Q: The target is a DUF4488 domain-containing protein from Pedobacter.

Target sequence: MRKSIFNAITLVALCLSTNIAFGQKDKLVGTWEFVKVAPPNAEKICYTSLRTFDEKGDYIQIAATANGAVIQAKGRFEIFEEGIVKELITFTPNPDRKDKTFNFNYRFVTEGNHNLMIIEGGTKVVNGYATVEWREVWRKVEEYKQ

Starting minibinder: MDEFVRALMRYLSRELRRRTGREVTFIVFRGAIWAILEGKIVRLLTEKELEEFRRSPDFEERAERILRRLEEVAR

Predicted complex (target, then binder):
């Protein structure tokens, strides 16, 4: 009896966790184009890049080049908590990043007709205040599905 | 997005689902058509190829070539 009750509780918890994860993803789900780096980032050569989050928890980031798409990273994502996403990179041409998890903050901003996502990370504490080492602006791209 | 591109995307999506059971998402990005399919993102038609297609009298033949490319991505 006690084992059966324990198994039922475990199964219910797994189902609930799955539903919660799907409910928290709907704002991130979609395709985003890279717009720019923002302070505190040093100015860099900006590549044309697309980042896609799907409903299954899969994530892909590519560079759009003259020869087509070059994979920068593929893997999984999950909402760790509101405003923080985790990316687990399972495929990348950069071996230092393979099988690593990267957390970053995200927030959404509407500017004119553009739906923007601001992402930032590398959080550290300086003089008692949390700061970030990098920040990027991404813009939602219209998707066409049947 | 114009009616030609919508019609092409609709045709390709319908035919891919019919032949393979796979779903595809399209985006228009910098004048090109990109496809998101089976954990991949690929540039399906460049802006130049799309313009050439738009002017071609052979819609069915050209659409079939593009559909075969999508089928290969789906493998």
């Amino acid at each position: 009896m006690r084992k059966s009750i324990f198994n039922a509780i475990t199964l219910v918890a797994l189902c609930l966790s799955t539903n919660i994860a799907f409910g928290q993803k709907d704002k991130l789900v979609g395709t985003w184009e890279f717009v720019k780096v923002a302070p505190p980032n040093a100015e860099k050569i900006c590549y044309t890049s697309l980042r896609t989050f799907d409903e299954k928890g899969d994530y892909i980031q590519i560079a759009a080049t003259a020869n087509g798409a070059v994979i920068q990273a593929k893997g999984r994502f999950e909402i760790f908590e509101e405003g923080i996403v985790k990316e687990l990179i399972t495929f990348t041409p950069n071996p230092d990043r393979k099988d690593k998890t990267f957390n970053f903050n995200y927030r959404f901003v509407t500017e004119g007709n553009h739906n923007l996502m601001i992402i930032e990370g590398g959080t550290k504490v300086v003089n008692g205040y949390a700061t970030v080492e990098w920040r990027e602006v991404w813009r939602k791209v219209e998707e066409y599905k049947q | 997005m114009d009616e030609f591109v919508r019609a092409l995307m609709r045709y390709l999506s319908r035919e891919l689902r019919r032949r393979t059971g796979r779903e595809v998402t399209f985006i228009v990005f910098r004048g090109a058509i990109w496809a998101i399919l089976e954990g991949k993102i690929v540039r399906l038609l460049t802006e130049k190829e799309l313009e050439e297609f738009r002017r071609s009298p052979d819609f069915e033949e050209r659409a079939e070539r593009i559909l075969r490319r999508l089928e290969e991505v789906a493998r």

A: All structures and binding outcomes discussed here are computed, not measured.

Q: What happens with R14I in the binder's first helix and R43M in its third strand?

A: The predicted effect is positive, and this variant becomes the incumbent. R14 only grazes target Q146, and I14 has no lasting contact. R43 hydrogen-bonds to the backbone of target T65 and A66, whereas M43 rests against target G68. Binder W34 also gains G68 while leaving target L50. Glycine leaves its backbone exposed, which may suit a flexible nonpolar neighbor, but neither replacement can be credited alone.

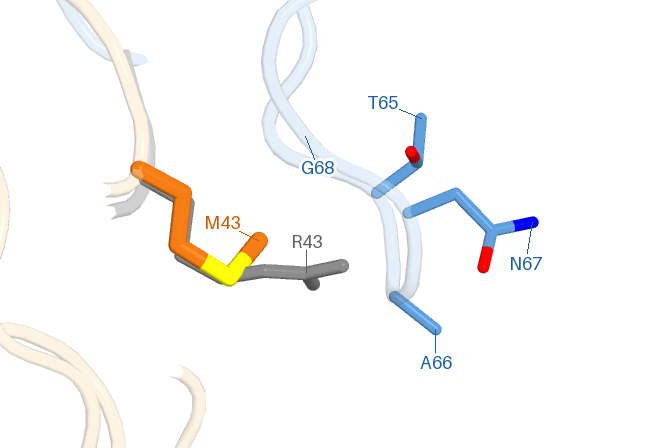
R43M beside target T65, A66, N67 and G68, with the old side chain gray, the new one orange and target residues blue. Throughout, dashed lines are the polar contacts of just the one model drawn; the text goes by what most predictions agree on, which may be fewer bonds.

Q: What about R69K, in the third helix?

A: The predicted effect is neutral, so the incumbent stays. Neither arginine nor lysine here keeps contact with the target, and the positive charge is preserved.

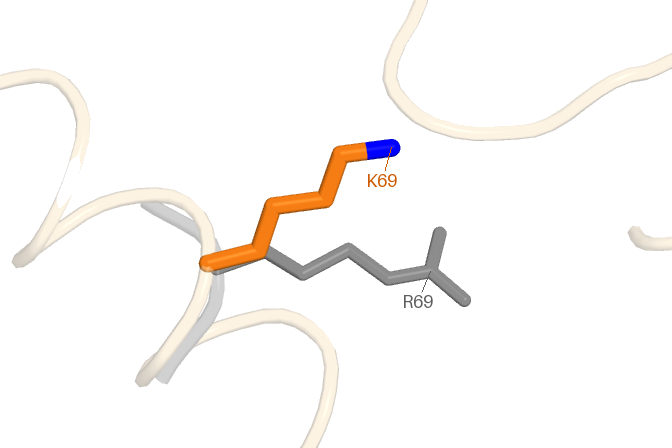
R69K, with no target residue close enough to be drawn.

Q: How does F29L, in the first strand, fare?

A: The modelled interaction gets weaker. F29 spreads across target E33, T48 and L50, while leucine reaches only L50. Binder R30 gains a salt bridge to target E33, but that does not make up the difference. This patch probably needs the breadth of a ring.

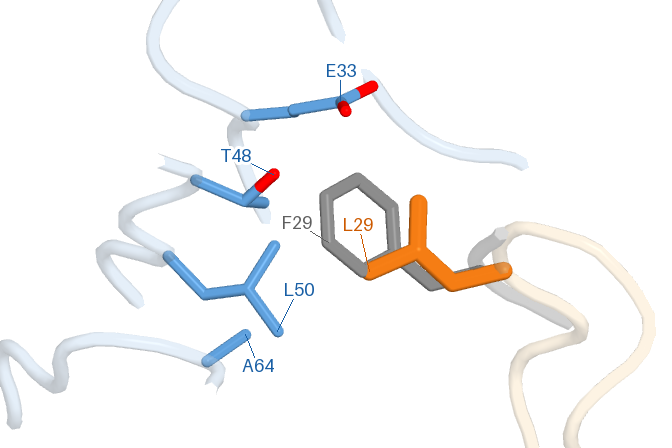
F29L with target E33, T48, L50 and A64.

Q: And F26M in the first strand, combined with M43N?

A: The modelled interface deteriorates sharply. M26 keeps the backbone hydrogen bond to target Y144, but the shorter, polar N43 loses target G68. Binder M1 and S13 lose target Y144 and Q146 respectively, though binder I27 gains target L50. Either replacement, or both, could be responsible.

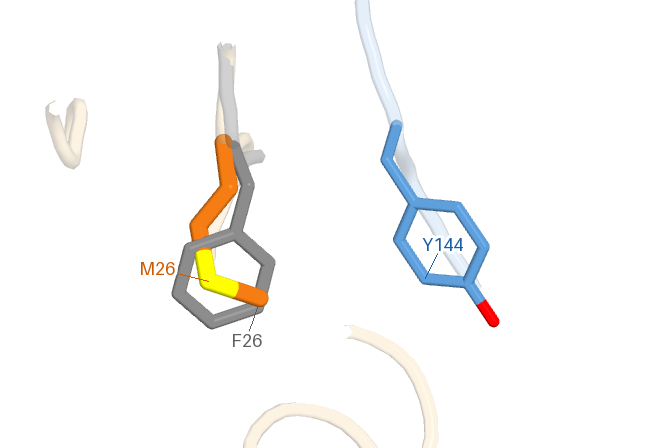
F26M beside target Y144.

Q: What does F26L do on its own?

A: It is computed to be unfavorable. The backbone bond to target Y144 survives, but the neighboring contacts rearrange. Binder M1 and S13 again lose Y144 and Q146, while binder R10, I14 and I27 pick up target Y144, Q146 and L50 respectively. A backbone bond needs no particular side chain, so the phenylalanine may instead help position the first helix against the target's tail.

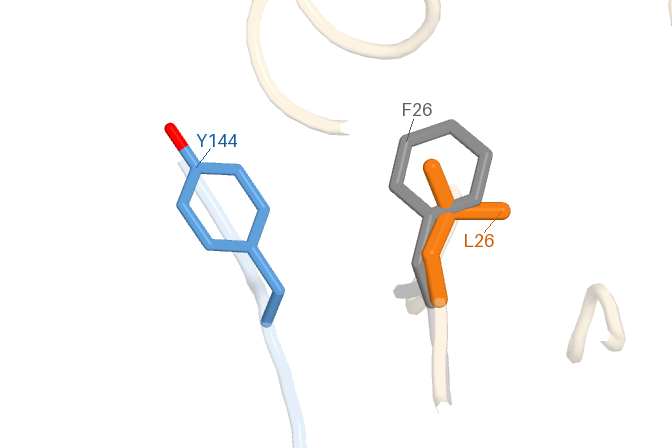
F26L beside target Y144.

Q: What comes of I36V in the second strand, with G39I in the following loop?

A: The predicted effect is strongly negative. I36 sits against target T52, whereas the smaller valine only brushes T31 and T52. G39 lightly touches target I60 and K74, and isoleucine there presses against D58, Y59 and I60. Binder E38 gains a salt bridge to target K56, but binder I27 loses target E143 and binder I41 loses target I62. Added bulk in the turn may displace the sheet, although the valine could also contribute.

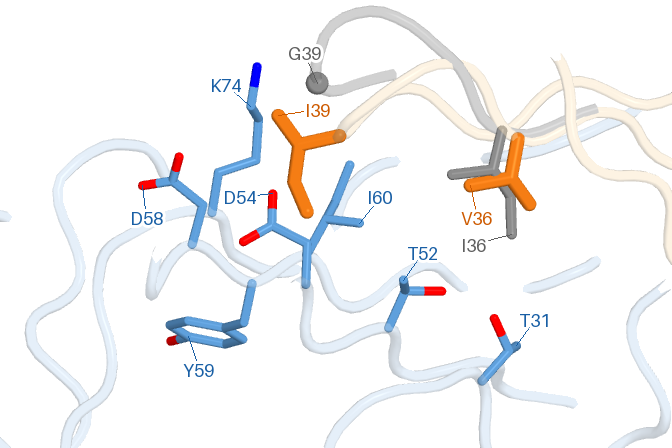
G39I and I36V with target T31, T52, D58, Y59, I60 and K74.

Q: How about M9I in the first helix, together with F26V?

A: This pair is computed to be highly unfavorable, and no reliable binding arrangement emerges. In the incumbent, M9 lies against target Y144 and F26 bonds to its backbone. Both new side chains branch close to the backbone and have less reach, which might leave that tyrosine poorly supported. There are no dependable new contacts to confirm this.

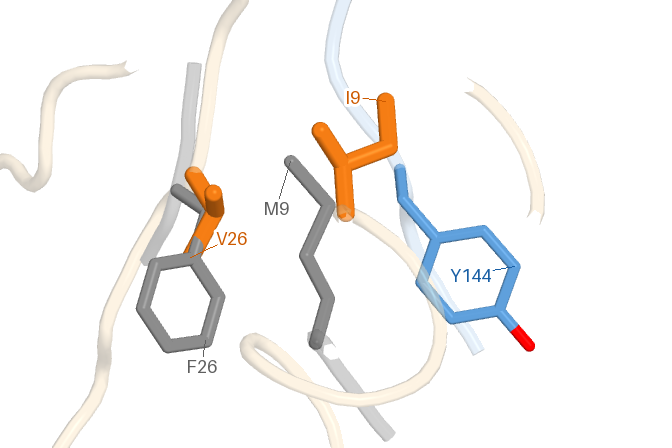
F26V and M9I near target Y144.

Q: What is the result of I41Y, in the third strand?

A: The modelled interaction gets much weaker, and the binder's placement becomes uncertain. I41 fits against target L50, I60 and I62, a hydrophobic patch on the sheet. Tyrosine is probably too large for that space, and its hydroxyl would be costly to bury.

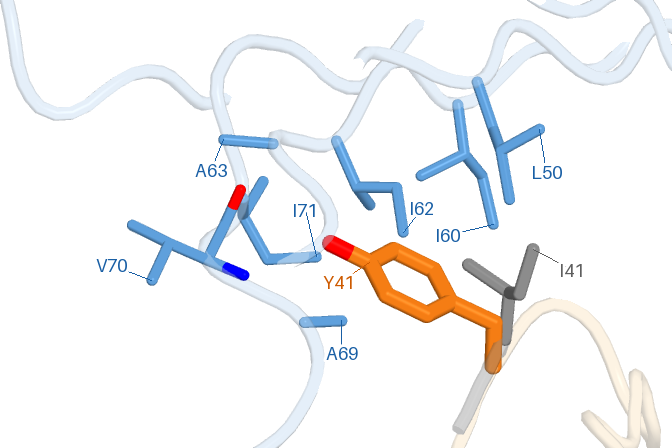
I41Y, laid onto the earlier design's pose, with target L50, I60, I62 and A69.

Q: What about T25N and F29Y, both in the first strand?

A: Their predicted effect is negative. T25 contacts target E143 and K145, and asparagine keeps K145 while hydrogen-bonding to E143. Y29 retains target E33 and L50 but trades T48 for A64. Binder R30 loses its hydrogen bond to T48, binder I41 moves from target I62 to T52, and binder I27 and I36 gain target L50 and E143 respectively. The new hydrogen bond apparently cannot offset this reshuffling, whichever replacement causes it.

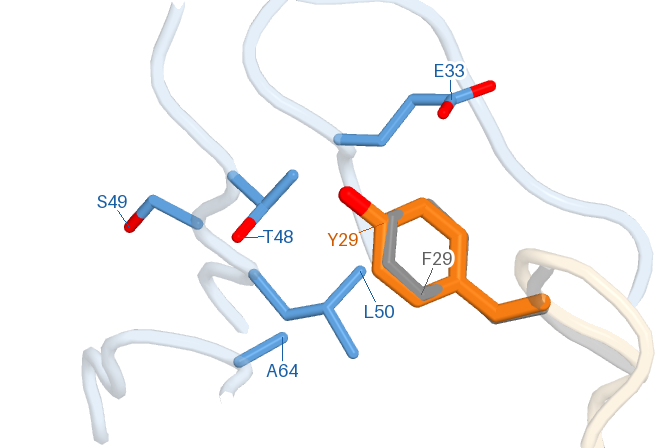
F29Y with target E33, T48, L50 and A64.

Q: And I36L alone?

A: The modelled interface is about as good as before, and the incumbent stays. Leucine meets target T52 just as isoleucine does, although binder I27 loses target E143. The position seems to tolerate a different branching pattern when size and hydrophobicity are kept.

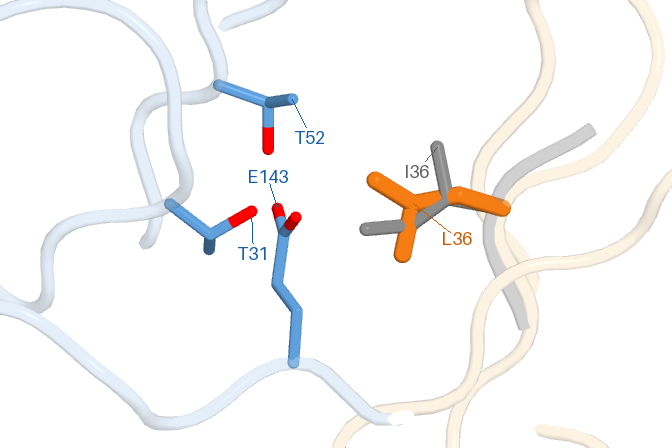
I36L with target T31, T52 and E143.

Q: What follows from R17K in the first helix and W34Y in the second strand?

A: The modelled interface deteriorates greatly. R17 hydrogen-bonds to the backbone of target Q146, which lysine fails to hold despite its equal charge. W34 covers target I62, A64, G68 and A69, while tyrosine reaches only L50 and I62. Binder I27 also loses target E143. Both arginine's reach and tryptophan's broad face may matter, but their shares cannot be separated.

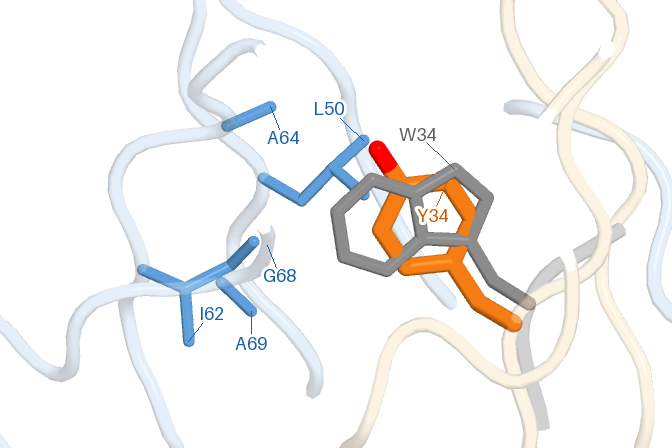
W34Y with target L50, I62, A64, G68 and A69.

Q: What about M9R with I27E, in the first strand?

A: The predicted effect is severely negative, leaving no trustworthy model of the complex. M9 contacts target Y144, and I27 lies against target V141 and E143. Both nonpolar side chains become charged. Glutamate beside a valine and another glutamate would plausibly suffer both burial and repulsion, though the arginine may hurt too.

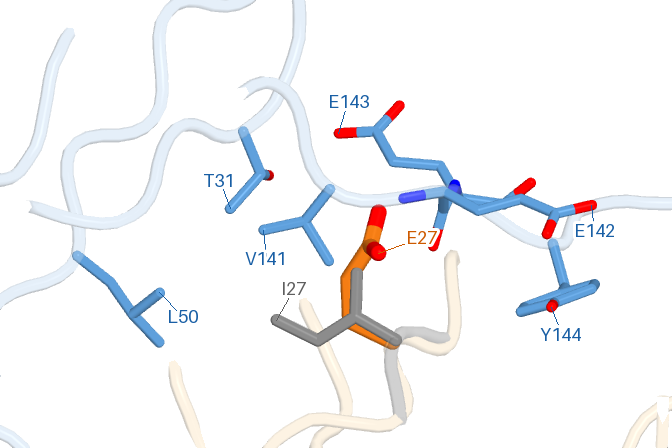
I27E, laid onto the earlier design's pose, with target L50, V141, E143 and Y144.

Q: How does E23T, in the loop before the first strand, do with M43Y?

A: The combination is computed to be very unfavorable, and the binder has no well-defined position on the target. E23 only skims target Q146, while M43 rests on target G68. A rigid ring might fit that target loop less well than methionine, but an effect of threonine on the binder's own loop cannot be excluded.

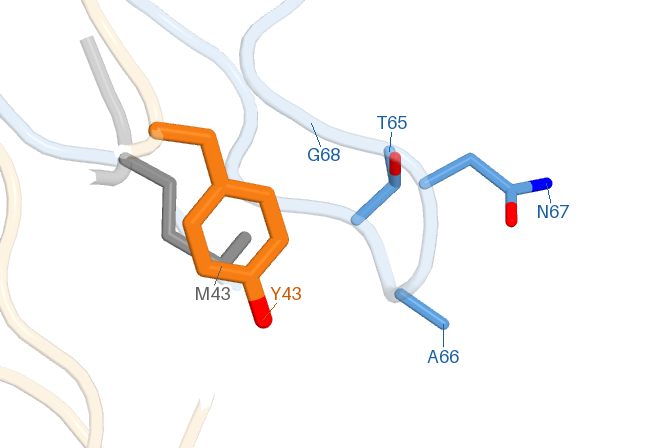
M43Y with target T65, A66, N67 and G68.

Q: And T25Q by itself?

A: The modelled interaction becomes far weaker. Threonine touches target E143 and K145, and glutamine keeps only K145. That loss hardly explains so large an effect. Threonine's preference for strands may help hold this edge in shape, which would also fit the earlier variant containing N25.

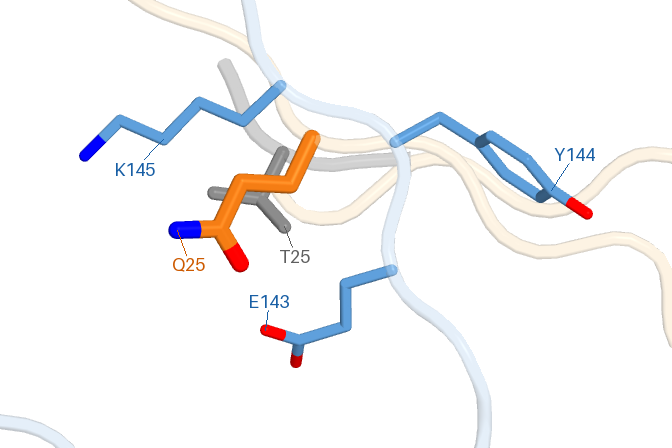
T25Q with target E143, Y144 and K145.

Q: What does M9F do?

A: The modelled interface improves, making this variant the new incumbent, with I14 and M43 carried along. Like methionine, F9 contacts target Y144, and now binder R6 and F26 also lie against that tyrosine. Binder M1 gains target E142, while binder T25 loses target K145. The aromatic ring probably helps form a snugger pocket around Y144.

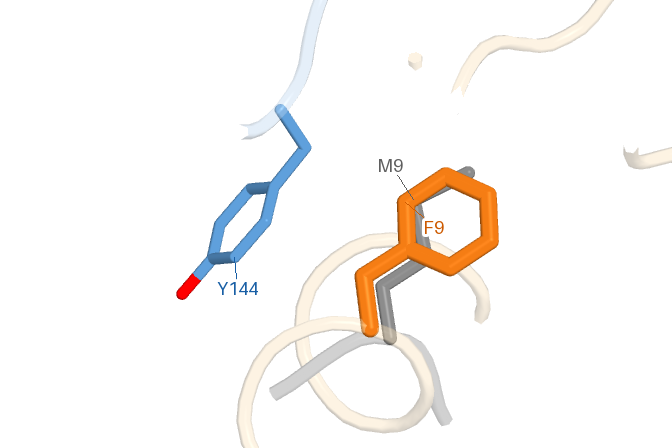
M9F beside target Y144.

Q: What about V24D, just before the first strand, with F26W?

A: The predicted effect is negative, so the incumbent stays. V24 lightly touches target Y144 and K145, and aspartate only Y144. W26 keeps both the backbone bond and the side-chain contact with Y144, but binder R6 loses that tyrosine and binder R17 loses its bond to target Q146. Binder T25 regains K145, and binder E38 pairs with target K56 while approaching the like-charged D58. The larger ring or the new charge may disturb the helix.

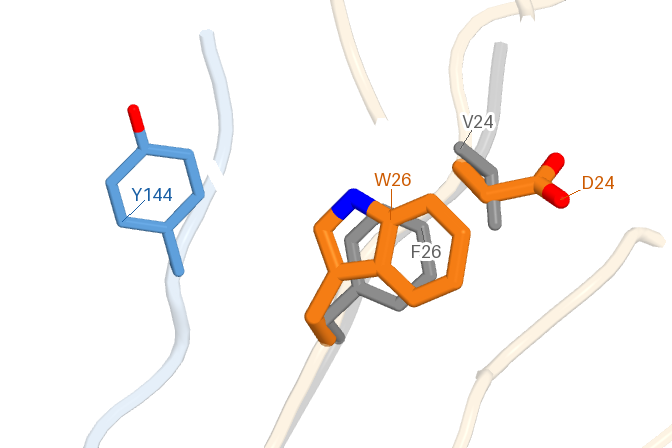
F26W and V24D near target Y144.

Q: Which design is best overall?

A: The one carrying M9F, R14I and R43M. Its predicted binding is far better than the starting design's, and its interface is modelled with confidence.

Final sequence: MDEFVRALFRYLSIELRRRTGREVTFIVFRGAIWAILEGKIVMLLTEKELEEFRRSPDFEERAERILRRLEEVAR

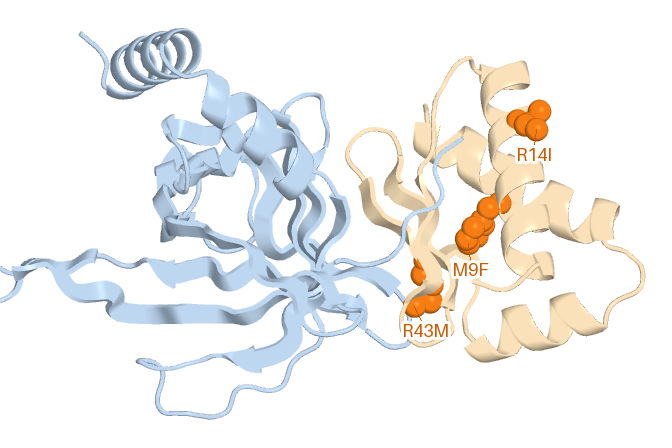
The whole final complex, with the target pale blue, the binder pale orange and side chains that differ from the start as orange spheres.

Q: What does this target want from a binder?

A: Along the target's tail, the predictions favor a binder strand that bonds to the backbone of Y144, with phenylalanines at binder positions 9 and 26 around that tyrosine. They favor threonine at 25 beside target E143. Nonpolar I27 against target V141 and R17 reaching target Q146 also look useful, though both are changed only in pairs.

On the target's sheet, they favor binder F29 over E33, T48 and L50, isoleucine or leucine at 36 against T52, and compact I41 against I60 and I62. With less direct evidence, they favor broad W34 across target I62, A64 and A69, flexible M43 by target G68, and glycine at 39, whose backbone bonds to target K74.

The predictions argue against leucine at 26 or 29, glutamine at 25 and tyrosine at 41. Paired replacements also caution against charges at 9 and 27 and bulk at 39. An extra salt bridge or hydrogen bond does not rescue the variants that lose close packing elsewhere.